The target is a protein of the arsenate reductase family from Pseudomonadota, with the sequence MRLRGRPWHAKRQTRVPAHGSRPMSITLYGIKNCDTMKKARGWLDASGVAYQFHDYKTAGIDRAELTRWVKQVGWELLLNRAGTTFRKLPDADKDGLTEAKAIALMVSQPSMIKRPVLDLGSKLLVGFKPELYASALA

The starting design is a 64-residue minibinder with the sequence SIKNLTPEERRIKIRILTMAIGTMEKERAAIAKGEKKKISKEESEKTARLLRRLRRHLRRLKAA

The site has two sides: the target's helical Trp43, Ala46 and Ser47, with the loop residues Gly48 and Val49, and its C-terminal stretch from Pro130 to Ala138. The binder's first helix lies across both, with Ile16 between them and Met19 against Trp43, while its second helix runs along target Glu131, Ser135 and Ala138. All structures and binding outcomes here are computational estimates, and none has been measured. Each mutant is compared with the template, the best design up to that point.

The first mutant has arginine in place of Glu27, glutamate in place of Thr47 and alanine in place of Leu58. Predicted affinity falls sharply. None of these binder residues has a steady target contact in the template, yet the mutant cannot be placed reliably. The contacts offer no explanation, though the binder's own helical packing may suffer.

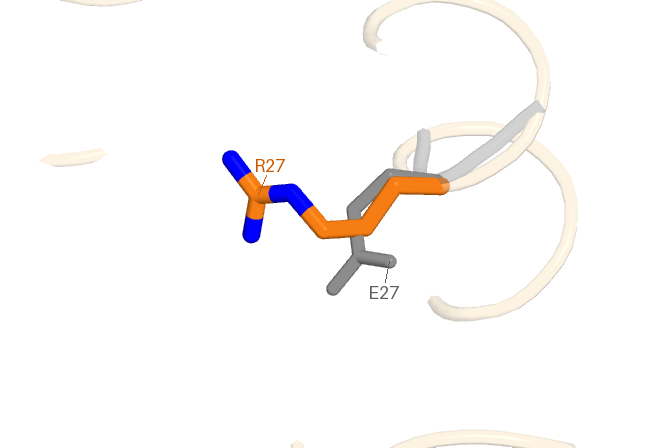
Arginine in place of Glu27 on the template's pose, with the old side chain gray and the new one orange; target residues, blue elsewhere, are too distant to appear. Each close-up shows one of several predicted models, with close polar atoms joined by dashes; the text follows the consensus of the predictions, so the two can differ.

With asparagine in place of Ile12, isoleucine in place of Arg15 and arginine in place of Leu50, the modelled interface deteriorates badly. The original residues rest on target Gly48, Ser47 and Glu131, respectively, and no convincing pose remains without them. Making two hydrophobic contact residues polar is a plausible cause, but the substitutions cannot be separated.

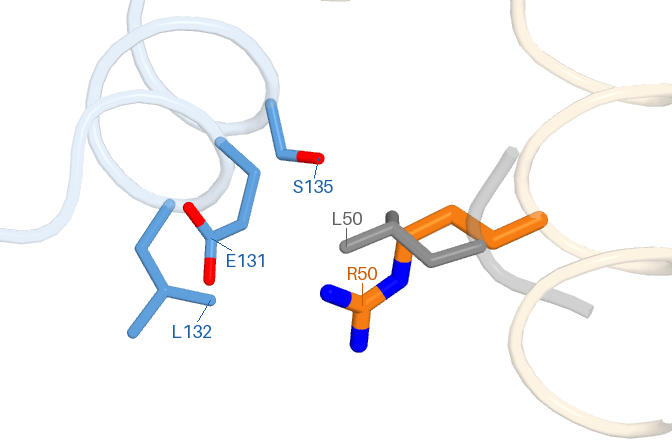
Arginine in place of Leu50, with target Glu131, Leu132 and Ser135.

Tyrosine in place of Glu8 is predicted to diminish binding. The glutamate has no steady contact, and the tyrosine only grazes target Gly48. A ring that buries so little probably offers nothing to offset the loss of a soluble, charged side chain.

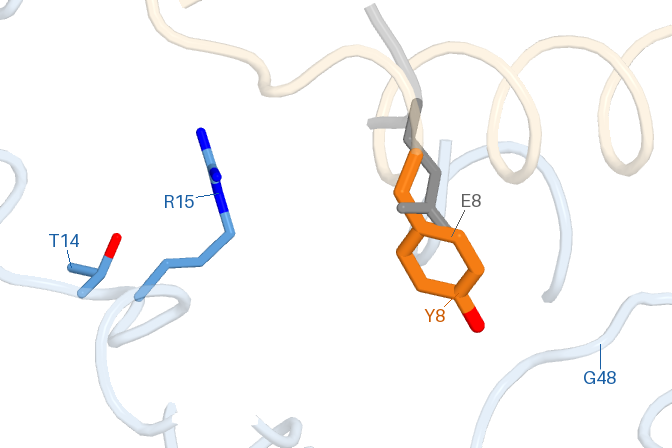
Tyrosine in place of Glu8, with target Thr14, Arg15 and Gly48.

Combining asparagine in place of Glu9, lysine in place of Arg15 and valine in place of Leu54 is predicted to be neutral. The pose shifts, and Lys15 reaches target Ala46 as well as Ser47, while position 9 stays clear of the target. The shorter Val54 loses Ser135, and binder Met24 and Leu50 leave Glu131. The gain on one side may balance the losses on the other.

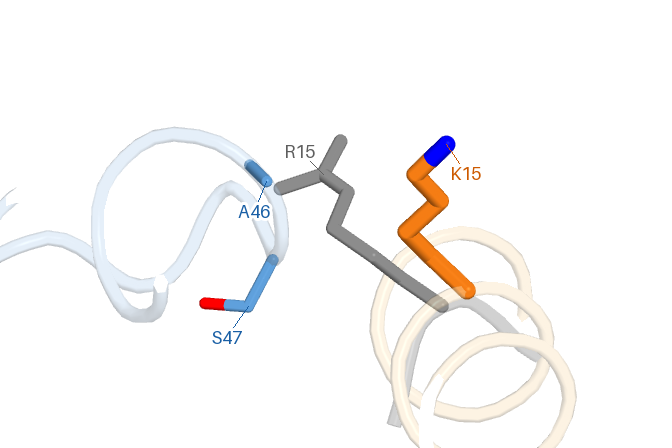
Lysine in place of Arg15 beside target Ala46 and Ser47, with the old binder laid onto the new pose.

A mutant with serine in place of Thr6, alanine in place of Glu8 and isoleucine in place of Met19 is predicted to bind far more weakly. Positions 6 and 8 make no steady contact before or after. Methionine lies across target Trp43, Ala46 and Ser47, whereas the shorter, β-branched isoleucine keeps only Ala46. That makes position 19 the likeliest cause, though it is not isolated here.

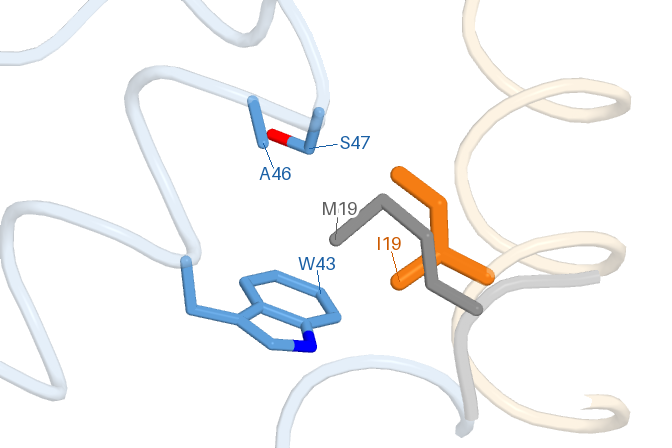
Isoleucine in place of Met19, with target Trp43, Ala46 and Ser47.

Next come tyrosine in place of Arg15, methionine in place of Ile16 and arginine in place of Leu54, and predicted affinity drops steeply. The binder moves to another surface, where Tyr15 hydrogen-bonds to the backbone of target Lys88 and leans on Pro90, and Met16 meets Leu89 and Gln109. Arg54 finds no steady partner. These contacts appear to be a poor exchange for the original packing around Trp43 and Ala134.

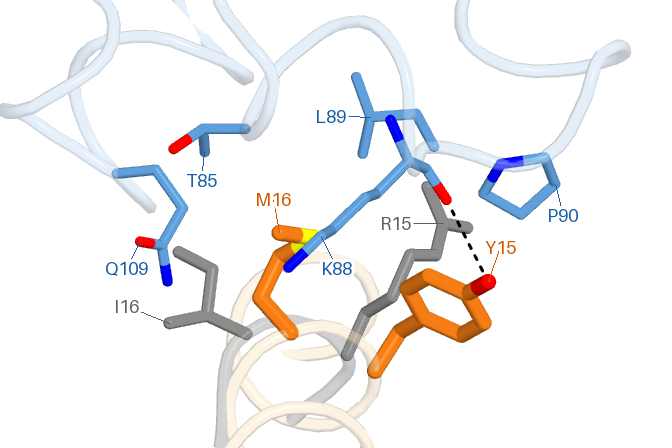
Methionine in place of Ile16 and tyrosine in place of Arg15 near target Lys88, Leu89, Pro90 and Gln109, with the old binder laid onto the new pose.

Tryptophan in place of Ile16, on its own, is predicted to be strongly deleterious. Isoleucine sits in a hydrophobic hollow lined by target Trp43, Val49, Ala134, Leu137 and Ala138, and the mutant has no dependable pose. The indole is probably too large for that space and holds the helix off the target.

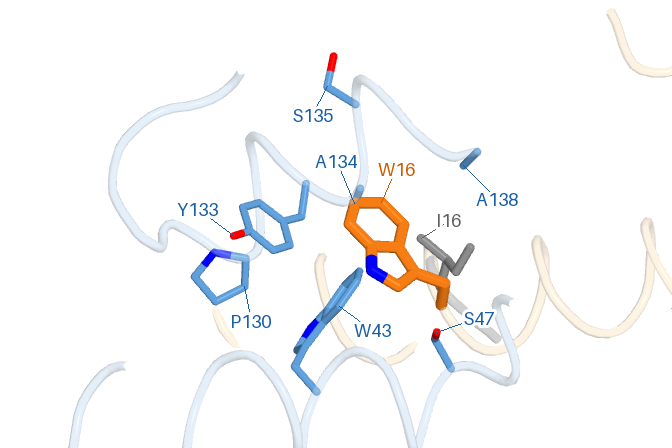
Tryptophan in place of Ile16 on the template's pose, with target residues including Trp43, Ala134 and Ala138.

With aspartate in place of Glu9, valine in place of Ile16 and arginine in place of His57, the modelled interface improves. Val16 keeps to target Trp43 and Ala134, a narrower footprint than isoleucine's, and binder Ile12 gains Val49. Arg57 retains the histidine's contact with Ala138 and adds a hydrogen bond to the backbone of Ser135, while Asp9 stays out of contact. The smaller valine may let the helix seat better, but the credit belongs to the set. This mutant becomes the template.

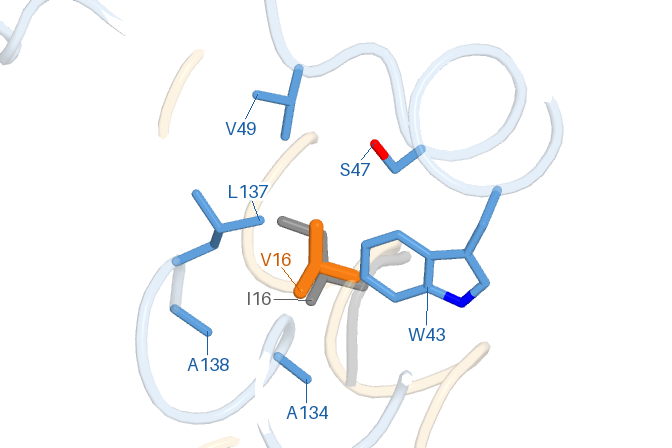
Valine in place of Ile16, with target Trp43, Ser47, Val49, Ala134, Leu137 and Ala138.

Leucine in place of Met19 is predicted to diminish binding greatly. It touches the same target residues as methionine, Trp43, Ala46 and Ser47, so the contacts do not explain the loss. In this template, the flexible, unbranched methionine may simply follow the surface more closely.

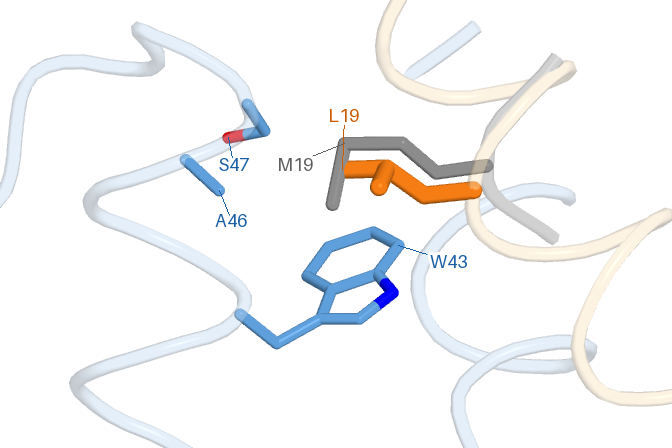
Leucine in place of Met19, with target Trp43, Ala46 and Ser47.

For isoleucine in place of Leu17, predicted affinity falls a long way. Both isomers touch target Ala138, and binder Lys13 even gains a hydrogen bond to that residue's backbone, but binder Leu54 comes away from Ser135. Branching close to the backbone may disturb how the two binder helices sit together.

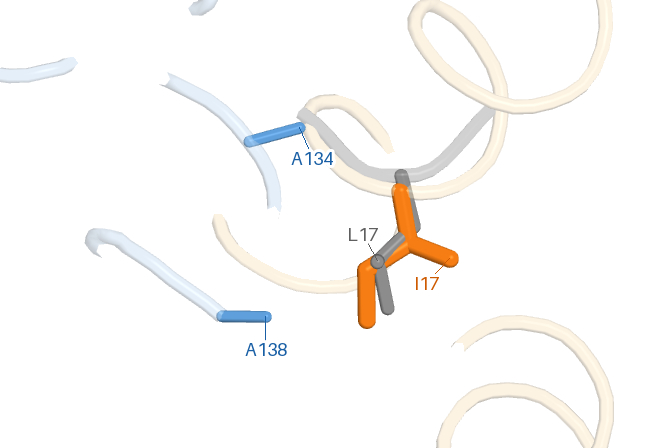
Isoleucine in place of Leu17, with target Ala134 and Ala138.

Phenylalanine in place of Leu54 is predicted to boost binding. Leucine reaches only target Ser135, whereas the ring spreads over Glu131, Ala134 and Ser135, and binder Val16 picks up Ala138. The hydrogen bond from binder Arg53 to Ser135 is lost. Small side chains leave this face of the target helix fairly flat, which probably suits a broad aromatic ring. Phe54 is carried forward in the new template.

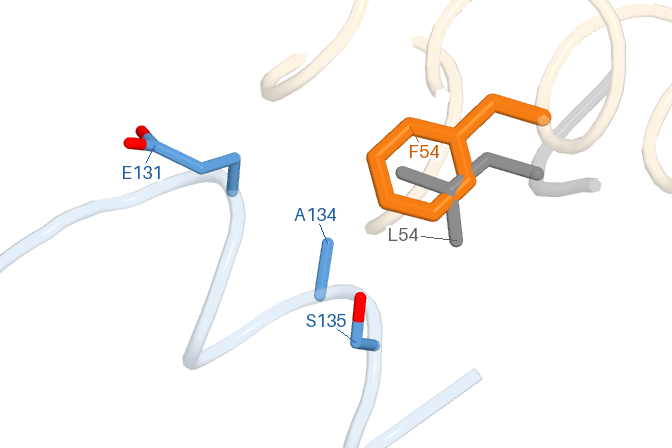
Phenylalanine in place of Leu54, with target Glu131, Ala134 and Ser135.

With proline in place of Val16, the modelled interface deteriorates severely. Valine's packing against target Trp43, Ala134 and Ala138 gives way to an uncertain placement of the whole binder. Proline lacks the amide hydrogen needed for helical hydrogen bonding and probably distorts the helix at the center of the interface.

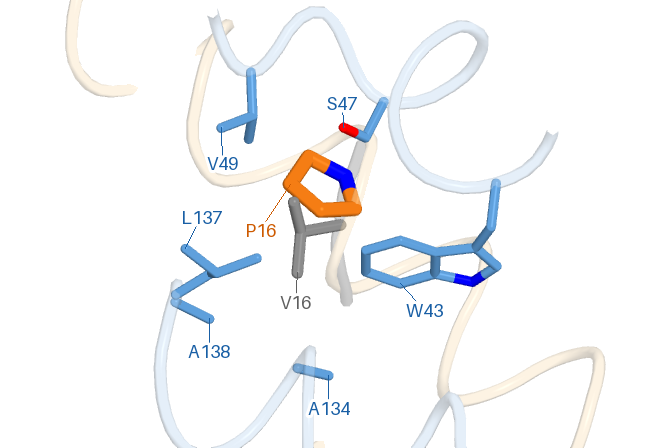
Proline in place of Val16 on the template's pose, with target residues including Trp43, Ala134 and Ala138.

Phenylalanine in place of Leu50 leaves predicted affinity essentially unchanged. The ring keeps target Glu131 and extends to Leu132, but this peripheral contact seems to add little. The template keeps its leucine.

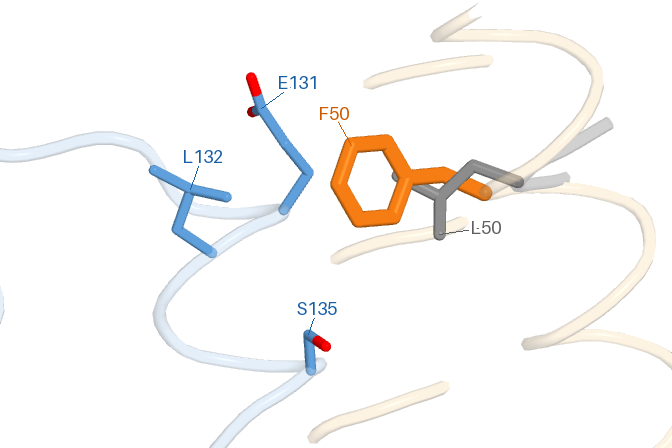
Phenylalanine in place of Leu50, with target Glu131, Leu132 and Ser135.

The combination of serine in place of Arg15, leucine in place of Ala20 and alanine in place of Leu50 is predicted to bind much more weakly. No reliable pose emerges. In the template, Arg15 lies against target Ser47 and hydrogen-bonds to its backbone, Leu50 covers Glu131, and Ala20 just brushes Pro130 and Ala134. Shortening the outer side chains could remove support, while leucine at 20 could crowd a close approach.

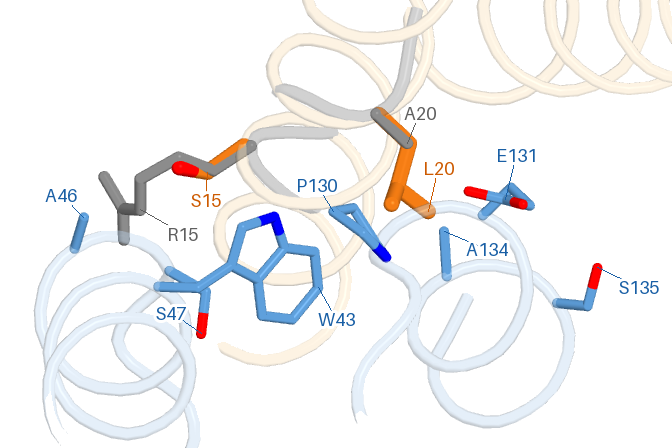
Serine in place of Arg15 and leucine in place of Ala20 on the template's pose, with target residues including Ser47, Pro130 and Ala134.

Histidine in place of Arg57, a return to the starting residue, is predicted to be neutral. Both lie against target Ala138, and in this template the arginine no longer shows its hydrogen bond to Ser135. Arginine stays, although it appears dispensable once Phe54 is present.

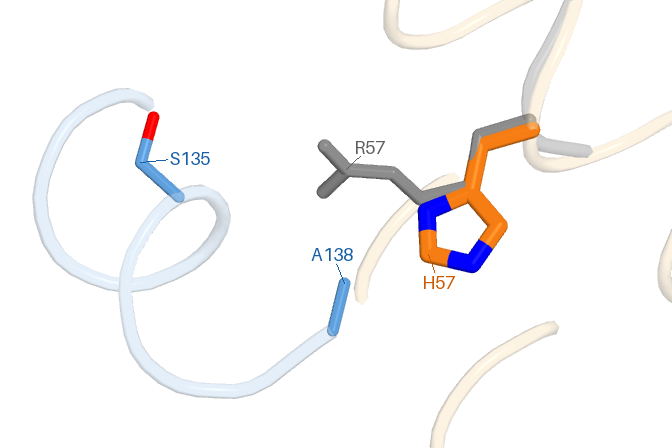
Histidine in place of Arg57, with target Ser135 and Ala138.

Predicted affinity falls heavily for alanine in place of Val16, methionine in place of Leu50 and histidine in place of Arg57. The binder has no well-defined pose. Histidine alone is tolerated and position 50 accepts another large hydrophobic residue, so suspicion rests on Ala16, whose methyl group probably underfills the hollow between target Trp43 and Ala134.

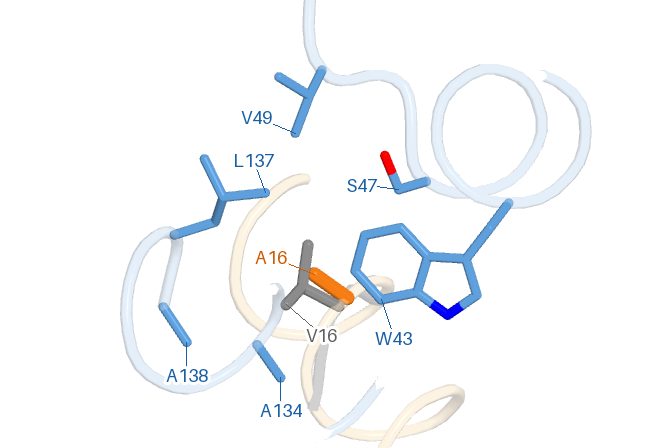
Alanine in place of Val16 on the template's pose, with target residues including Trp43, Ala134 and Ala138.

Leucine in place of Met19, together with tyrosine in place of Thr23 and alanine in place of Glu45, leaves the modelled interface about as good as before. Leu19 again touches target Trp43, Ala46 and Ser47. Tyr23 rests against Pro130, which threonine hardly reaches, and position 45 remains out of contact. Aromatic rings pack well on proline, so this may offset the cost seen earlier for Leu19, although the template has also gained Phe54 since then. The mutant is not carried forward.

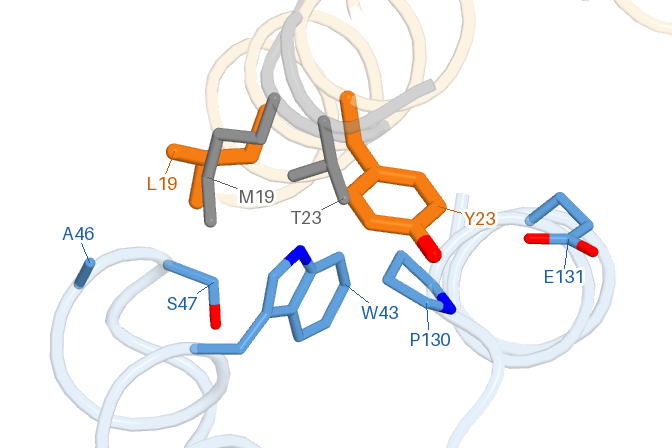
Leucine in place of Met19 and tyrosine in place of Thr23, with target Trp43, Ala46, Ser47, Pro130 and Glu131.

Threonine in place of Met19 is predicted to be highly deleterious. The short, polar side chain keeps target Trp43 but loses Ala46 and Ser47. Binder Ile12 also leaves Gly48 and Val49, and Val16 trades Trp43 for Leu137, despite a new hydrogen bond from binder Arg15 to the backbone of Ala46. Methionine seems to help position this whole stretch of helix.

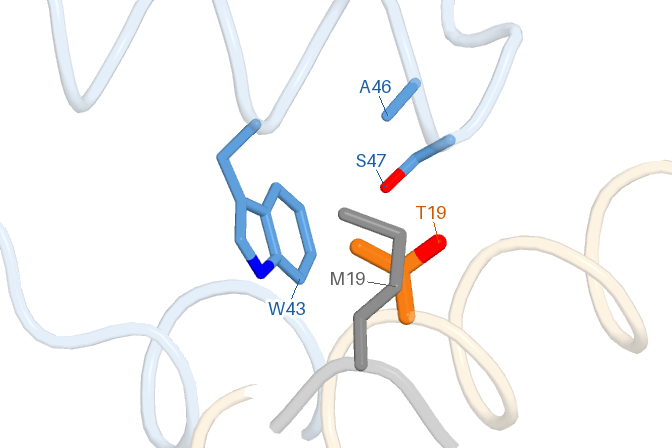
Threonine in place of Met19, with target Trp43, Ala46 and Ser47.

A mutant with isoleucine in place of Val16, leucine in place of Met19 and lysine in place of Arg57 is predicted to bind more weakly. Ile16 regains target Val49 and Leu137, and Lys57 hydrogen-bonds to the backbone of Ala138, but Leu19 lacks methionine's contact with Trp43 and binder Ile12 loses Val49. The larger residue at 16 may displace its neighbors, though Leu19 could account for the loss by itself.

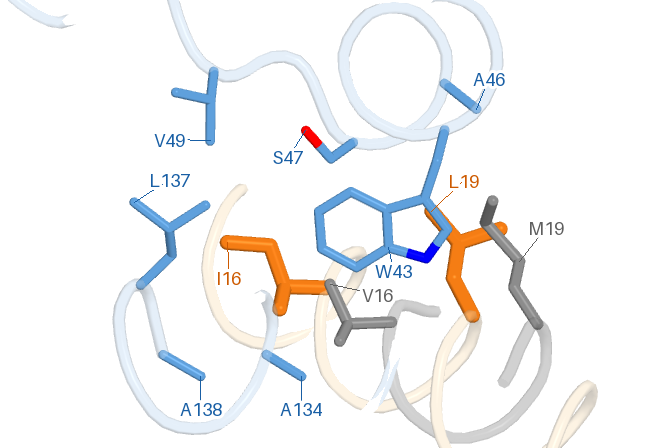
Isoleucine in place of Val16 and leucine in place of Met19, with target residues including Trp43, Val49, Ala134 and Leu137.

The best design overall carries Asp9, Val16, Phe54 and Arg57. It has a confidently modelled interface and is predicted to bind far more tightly than the starting design. Its sequence is SIKNLTPEDRRIKIRVLTMAIGTMEKERAAIAKGEKKKISKEESEKTARLLRRFRRRLRRLKAA

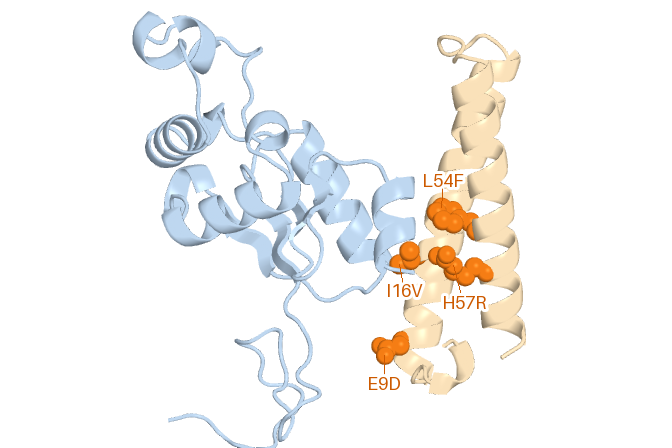
The final complex, with the target pale blue, the binder pale orange and the side chains that differ from the start as orange spheres.

The predictions favor a binder that covers the target's hydrophobic surface from Trp43 to Ala134 and Ala138 with closely fitted side chains. Position 16 wants a modest aliphatic residue, with valine in the best design and isoleucine workable. Position 19 does best with methionine across target Trp43, Ala46 and Ser47, position 17 prefers leucine to isoleucine, and position 54 gains from phenylalanine over Glu131, Ala134 and Ser135. Around this core, the best design keeps Ile12 on target Gly48 and Val49, with Lys13 and Arg15 hydrogen-bonded to the backbones of Leu137 and Ser47. The rim is more permissive, accepting leucine or phenylalanine at 50 and arginine or histidine at 57. The predictions argue against tryptophan, proline and probably alanine at 16, short β-branched residues at 19, and tyrosine at 8, where it finds almost nothing to pack against.